Designing a Minibinder for a TerB Family Protein

The site on this TerB family tellurite resistance protein from Bacteroidota posed a problem of mixed chemistry. Its leucine, valine, methionine and phenylalanine side chains lay beside polar loops and acidic residues, so a binder had to cover greasy surface while accommodating hydrogen-bonding groups and charge. All structures and binding effects described here were computed, and experiments might tell a different story.

Target sequence: MTINSELSEEEIKSIKASFFNILALFLNNENIQSRYVGCLMKWSAQLNLSQQDLHNIEDNFDQLEFTSPGTKLEKLQSIYHLVHMIYLDNVVEDIELEVATLYAERLGFKTNVVSELFKAIATAPFDGKKTSDVENEIAEFLELYID

Starting binder sequence: RKSIREIIKLYIEFFRDLYDYIDENDEKKDNVLAYFLYEATKGDDDVDDVDDAELRKLLKSYREILKLIQ

Computed backbone of the complex, before any changes:
Amino acid sequence: MTINSELSEEEIKSIKASFFNILALFLNNENIQSRYVGCLMKWSAQLNLSQQDLHNIEDNFDQLEFTSPGTKLEKLQSIYHLVHMIYLDNVVEDIELEVATLYAERLGFKTNVVSELFKAIATAPFDGKKTSDVENEIAEFLELYID
Amino acid sequence: RKSIREIIKLYIEFFRDLYDYIDENDEKKDNVLAYFLYEATKGDDDVDDVDDAELRKLLKSYREILKLIQ
Repeated sequence: MTINSELSEEEIKSIKASFFNILALFLNNENIQSRYVGCLMKWSAQLNLSQQDLHNIEDNFDQLEFTSPGTKLEKLQSIYHLVHMIYLDNVVEDIELEVATLYAERLGFKTNVVSELFKAIATAPFDGKKTSDVENEIAEFLELYID
Repeated sequence: RKSIREIIKLYIEFFRDLYDYIDENDEKKDNVLAYFLYEATKGDDDVDDVDDAELRKLLKSYREILKLIQ
């Protein structure tokens, strides 16, 4: 399991915020499948959660709440950063895309936004772009995939 | 059957105990995480071959969590 060095500090902070929101979503929704916890375990290791992060989760375990990003663009950026981390991982698992989709739906996006972002990232090199350059184009997804 | 809250609590406690083990034994986190990935792919019988009693407990706890999330 490898910490992904191709993510910027800003991306890591964004993904950590998304991780805590997904954790809160899981803690407050009895219908979440237990197998999805494996995704949180993988991401917590990839994000290199600190002792302080763990302490904060434990101290606030019963009070963790989903805190949505403010604008629709900020919500989409959060989804993009998470999908980017999933793509950069050499071992992409379907469960990661499923959990990312639950997160995107909670943020008000159609179920296919995650797969479309993943495809855009994966095809970027064939267009002569870096995978990180896809972020500059994410606004095009707002009108297509928001509910 | 354990609730998703109980399973998540078990994982957070495991992760804290893992970090304590890393700090107490002056280990590099990446080496310990690689060890856990490797050992988690083995059968249950291989866990008893681990000489470090504290690490053996951690590995058993991790494998129990993996069974709960299948």

The 70-residue binder had three helices, the first supplying most of the interface. It served as the baseline until a candidate surpassed it. All mutations were made in the binder.

The first candidate had glycine in place of Arg5, threonine in place of Ile8 and serine in place of Asp30. Arg5 had hydrogen-bonded to the target's Leu27 backbone and formed a salt bridge with its Asp62. Ile8 had nestled among the target's Leu23, Phe26, Leu27, Val37 and Phe61, while Asp30 had no lasting contact. Predicted affinity was far lower, and no reliable binding arrangement emerged. Losing polar anchoring and hydrophobic bulk together was a plausible cause.

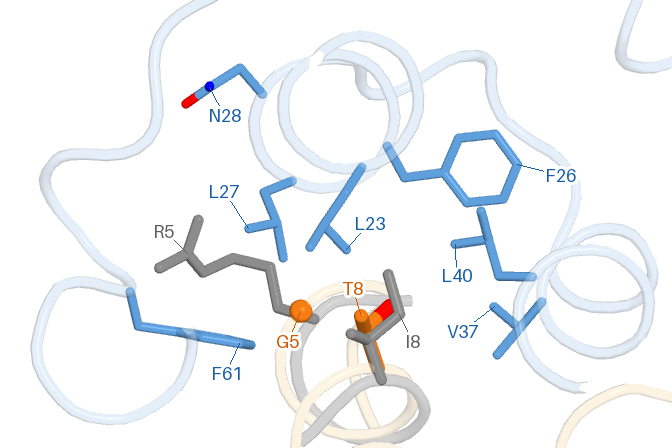
Threonine for Ile8 and glycine for Arg5 near target Leu23, Phe26, Leu27 and Phe61, with old side chains gray, new ones orange and target residues blue. Throughout, dashed lines are the polar contacts of just the one model drawn; the text follows the consensus of the predictions, so the two can differ.

Next came lysine in place of Arg16, threonine in place of Tyr19 and aspartate in place of Ile69. On the target, Arg16 had paired with Glu58, Tyr19 had lain along Leu49, Ser50, Gln51 and Leu54, and Ile69 had touched Ser34 and Val37. The candidate ranked worse. Lysine kept the salt bridge, but threonine reached only Gln51, aspartate left Val37, and the binder's Ile4 and Ile8 lost target Phe26. Poorer hydrophobic coverage may have been responsible.

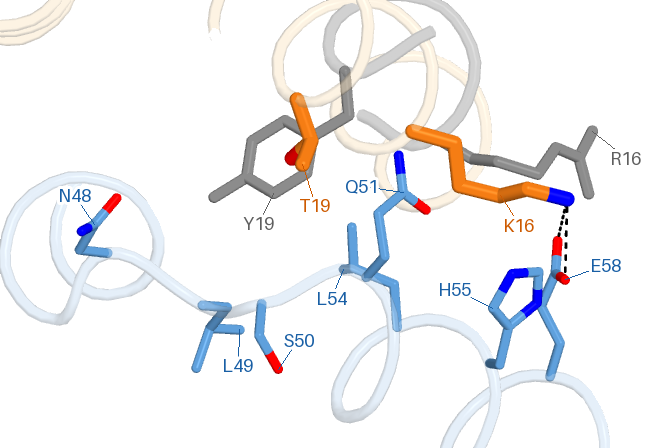
Threonine for Tyr19 and lysine for Arg16 near target Gln51, Leu54 and Glu58.

Another candidate carried tyrosine in place of Ile7, glutamate in place of Asp23 and alanine in place of Leu66. These residues had respectively touched the target's Val37, hydrogen-bonded to its Gln51 and grazed its Met41. The modelled interaction became much weaker. Tyrosine met target Ser34 and Val37, glutamate kept the hydrogen bond, and alanine made no stable contact. Such modest differences did not explain the drop.

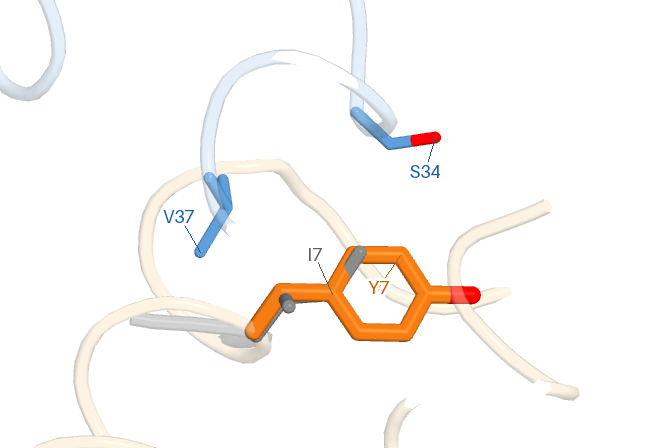
Tyrosine for Ile7 beside target Ser34 and Val37.

Asparagine in place of Tyr19 was then tested alone, removing a ring that had spanned target Leu49 to Gln51 and Leu54 and hydrogen-bonded to the Leu49 backbone. Predicted affinity was higher, and this became the baseline. Asparagine touched only Gln51, while the binder's Ile12 reached target Leu54 and its Arg16 gained a backbone hydrogen bond with Gln51. A smaller residue perhaps let the helix settle differently, although threonine had not rescued the earlier combination.

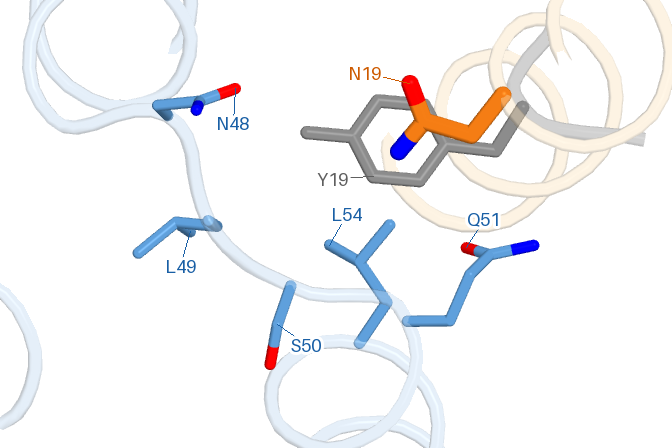
Asparagine for Tyr19 beside target Leu49, Ser50 and Gln51.

Methionine in place of Arg5 was paired with tyrosine in place of Ile69. The arginine had engaged target Leu27, Phe61 and Asp62, and the isoleucine target Val37. This candidate was expected to be a far weaker binder, and its placement was uncertain. Methionine could not donate arginine's hydrogen bond, though the bulky tyrosine might also have interfered.

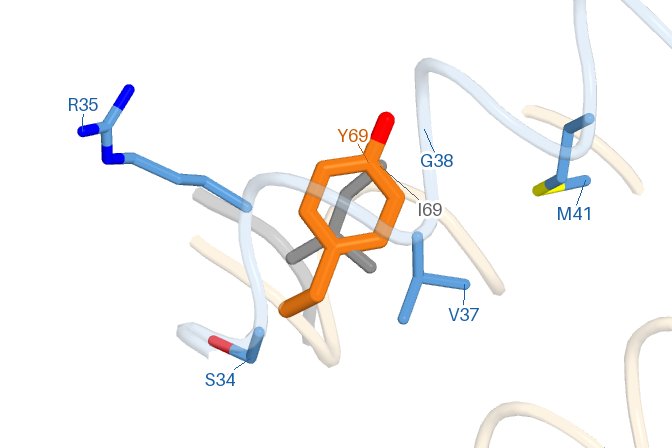
Tyrosine for Ile69 near target Ser34, Val37 and Gly38.

The same contacts were at stake with tryptophan in place of Arg5 and glutamine in place of Ile69. The pair was predicted to be very harmful, again leaving no trustworthy model of the complex. A rigid ring may have been unable to reach the Leu27 backbone, and polar glutamine may have suited Val37 poorly.

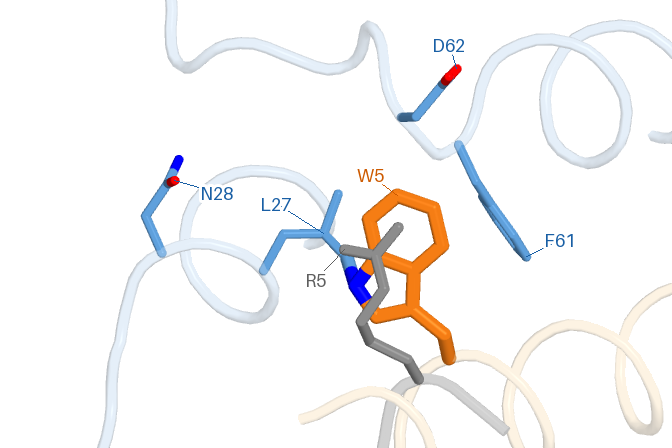
Tryptophan for Arg5 near target Leu27, Phe61 and Asp62.

The following candidate had alanine in place of Tyr11 and histidine in place of Leu68. Tyr11 had rested on target Met41 and hydrogen-bonded to its backbone and to Ser44, whereas Leu68 had only brushed target Ser34. The changes were predicted to be harmless but brought no gain, so they were dropped. Alanine still touched Met41, now joined by the binder's Phe15, and histidine made a backbone hydrogen bond with Ser34. Tyrosine's hydrogen bonds thus seemed dispensable.

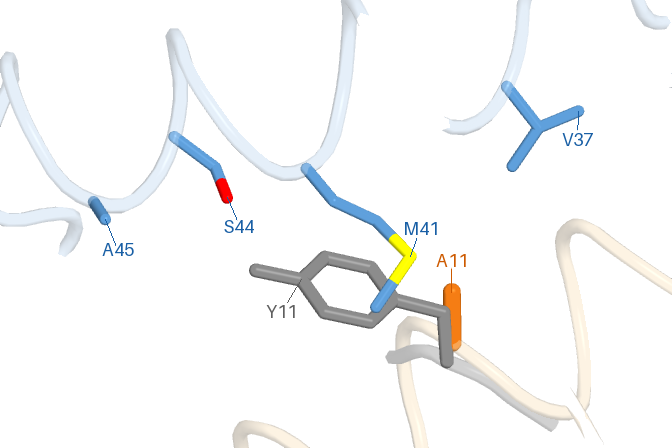
Alanine for Tyr11 near target Met41 and Ser44.

Isoleucine in place of Arg16 came with methionine in place of Leu66. Arg16 had lain against target Leu54 and His55 and paired with Glu58, while Leu66 had scarcely reached target Met41. The modelled interaction grew stronger, and both mutations entered the baseline. Isoleucine lost the salt bridge but kept the packing and the backbone hydrogen bond with Gln51. Met66 and the binder's Phe15 now pressed on Met41. Hydrophobic contact apparently outweighed the charge pair, though neither mutation could be credited alone.

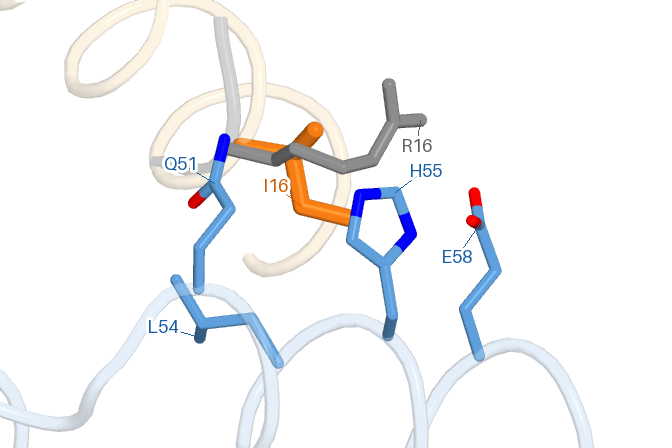
Isoleucine for Arg16 near target Leu54, His55 and Glu58.

Arginine in place of Lys9 altered a residue that leaned on target Phe61. Predicted affinity was essentially unchanged, and lysine stayed. Arginine made the same contact, presumably because both side chains have long hydrocarbon stems.

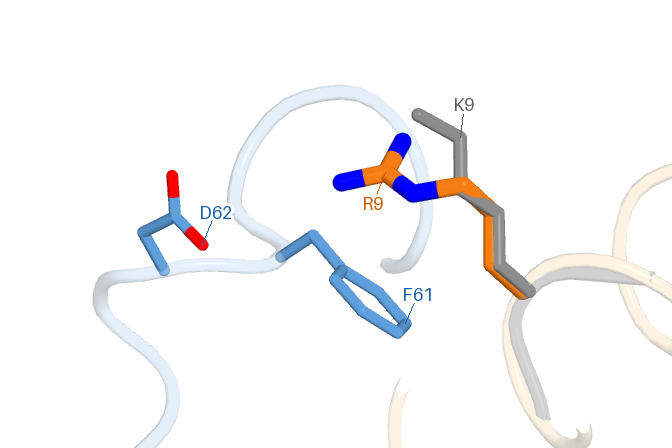
Arginine for Lys9 near target Phe61 and Asp62.

The next candidate combined methionine in place of Tyr11, lysine in place of Leu37 and serine in place of Thr41. Tyr11 had by then touched target Val37, Leu40 and Met41 and hydrogen-bonded to Ser44. The other two, in the second helix, had no persistent target contact. The candidate ranked better and became the baseline. Met11 lay on Leu40 and Met41, while Lys37 and Ser41 remained outside the interface. The binder's Ile8 gained target Leu40, its Phe15 gained Ala45, and its Asn19 hydrogen-bonded to the Leu49 backbone. Flexible methionine may have allowed closer seating, but its contribution was not isolated.

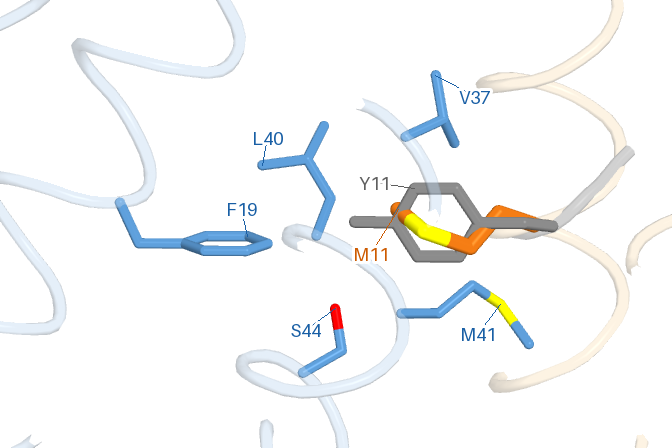
Methionine for Tyr11 near target Leu40, Met41 and Ser44.

Arginine in place of Lys9, which still touched target Phe61, was tried on this baseline. The ranking hardly moved, and the mutation was not kept. Arginine again simply reproduced lysine's contact.

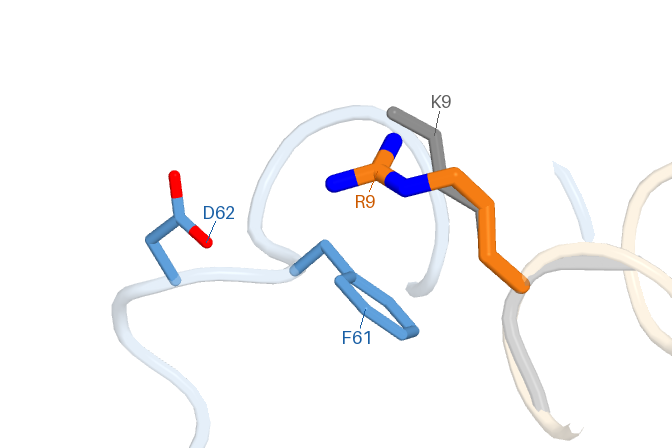
Arginine for Lys9 beside target Phe61 and Asp62.

Glutamine in place of Arg5 was combined with valine in place of Ile12. Arg5 had still engaged target Leu27, Phe61 and Asp62, and Ile12 had touched target Ile57. The modelled interaction was about as strong as before, so the baseline stood. Glutamine lost Phe61 and the salt bridge but preserved the hydrogen bond to the Leu27 backbone, while valine met target Leu54. That hydrogen bond therefore appeared more important than the charge.

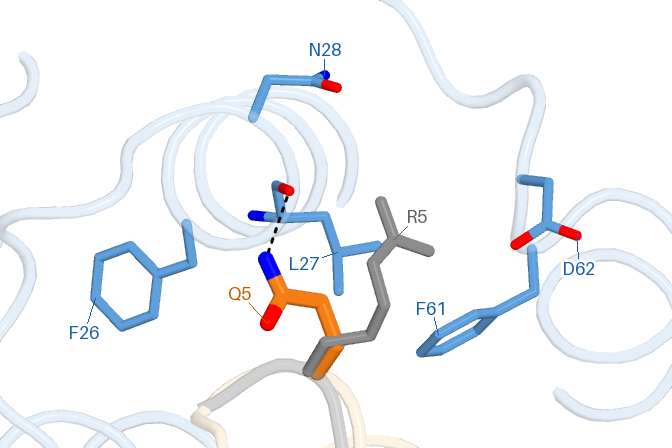
Glutamine for Arg5 near target Leu27, Phe61 and Asp62.

Leucine in place of Glu39 and glycine in place of Asp46 changed second-helix and loop residues with no regular target contact. Both were set aside after being predicted to be neutral together, probably because the replacements also stayed clear of the target.

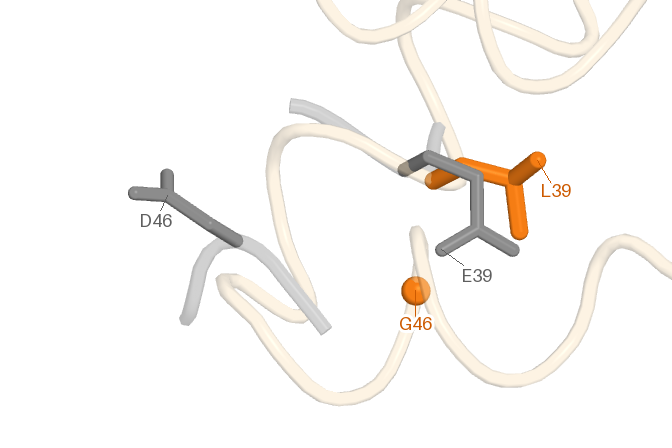
Leucine for Glu39 and glycine for Asp46, with no target residue close enough to show.

Valine in place of Ile12, the neighbor of target Ile57, was then tested alone. Predicted affinity held level, and isoleucine was retained. Valine still reached Ile57, suggesting that the extra carbon mattered little.

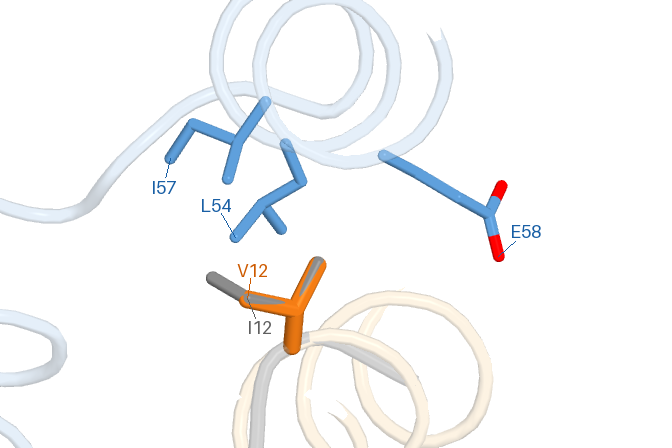
Valine for Ile12 near target Leu54, Ile57 and Glu58.

A further candidate had methionine in place of Arg5, glutamine in place of Met11 and serine in place of Tyr62. Arg5 had held target Leu27, Phe61 and Asp62, while Met11 and Tyr62 had both covered target Met41. The candidate ranked far worse, with no dependable placement on the target. Removing the hydrogen bond donor while making Met41's surroundings more polar offered a likely explanation.

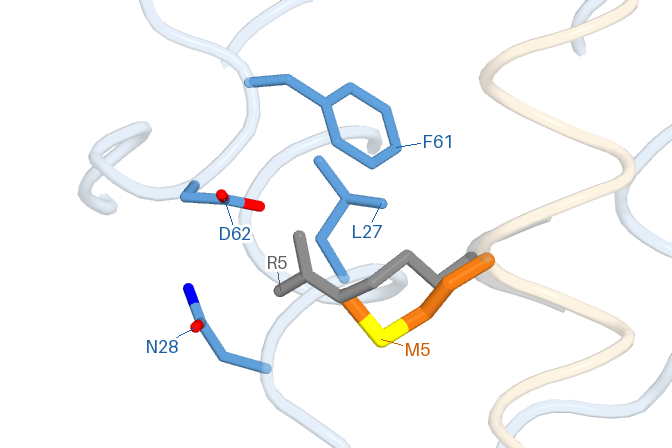
Methionine for Arg5 near target Leu27, Phe61 and Asp62.

Leucine in place of Glu27 and glutamate in place of Lys57 affected loop and third-helix residues outside the interface. The candidate was expected to bind about as well as the baseline and was not adopted. Neither replacement engaged the target, consistent with the lack of effect.

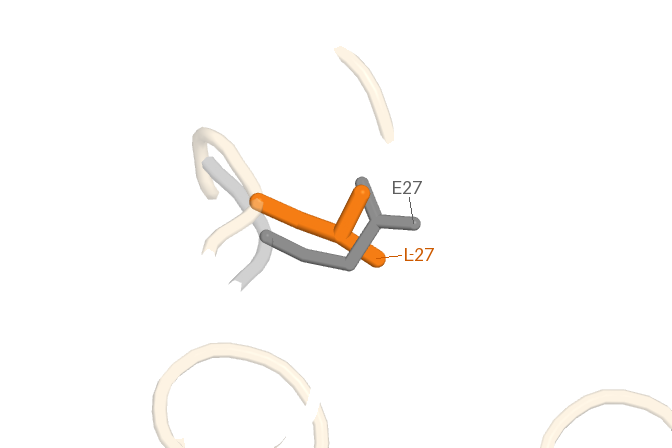
Leucine for Glu27, with no target residue near enough to appear.

The best design thus carried Met11, Ile16, Asn19, Lys37, Ser41 and Met66. It ranked far better than the start, and its interface was predicted with confidence.

Final binder sequence: RKSIREIIKLMIEFFIDLNDYIDENDEKKDNVLAYFKYEASKGDDDVDDVDDAELRKLLKSYREIMKLIQ

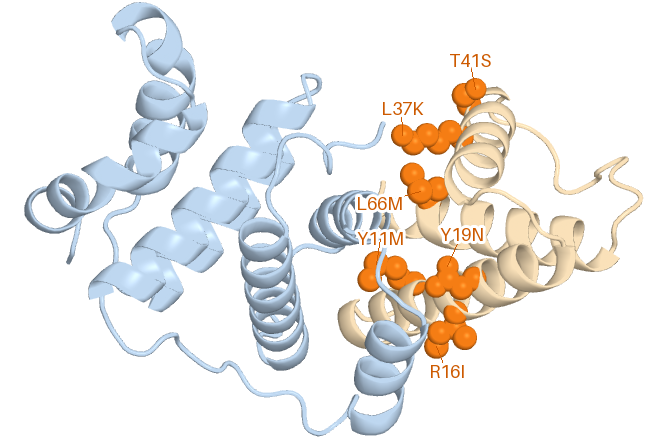
The final complex, with the target pale blue, the binder pale orange and side chains that differ from the start as orange spheres.

The predictions favored a hydrophobic face on the binder's first helix. Ile4, Ile7 and Ile8 covered the target patch around Phe26 and Val37, Met11 and Phe15 covered Met41, isoleucine or valine at position 12 met Ile57, and Ile16 lay on Leu54. From the third helix, Tyr62 and Ile65 added contact with target Met41, and Ile69 with Val37.

At the edges, the predictions favored asparagine over tyrosine at binder position 19, and arginine or glutamine at position 5 to donate a hydrogen bond to the target's Leu27 backbone. Salt bridges with target Glu58 and Asp62 appeared optional. The changes to avoid, all judged only in combinations, were glycine, methionine or tryptophan at position 5, tyrosine at 7, and polar replacements for Ile8, Tyr62 or Ile69.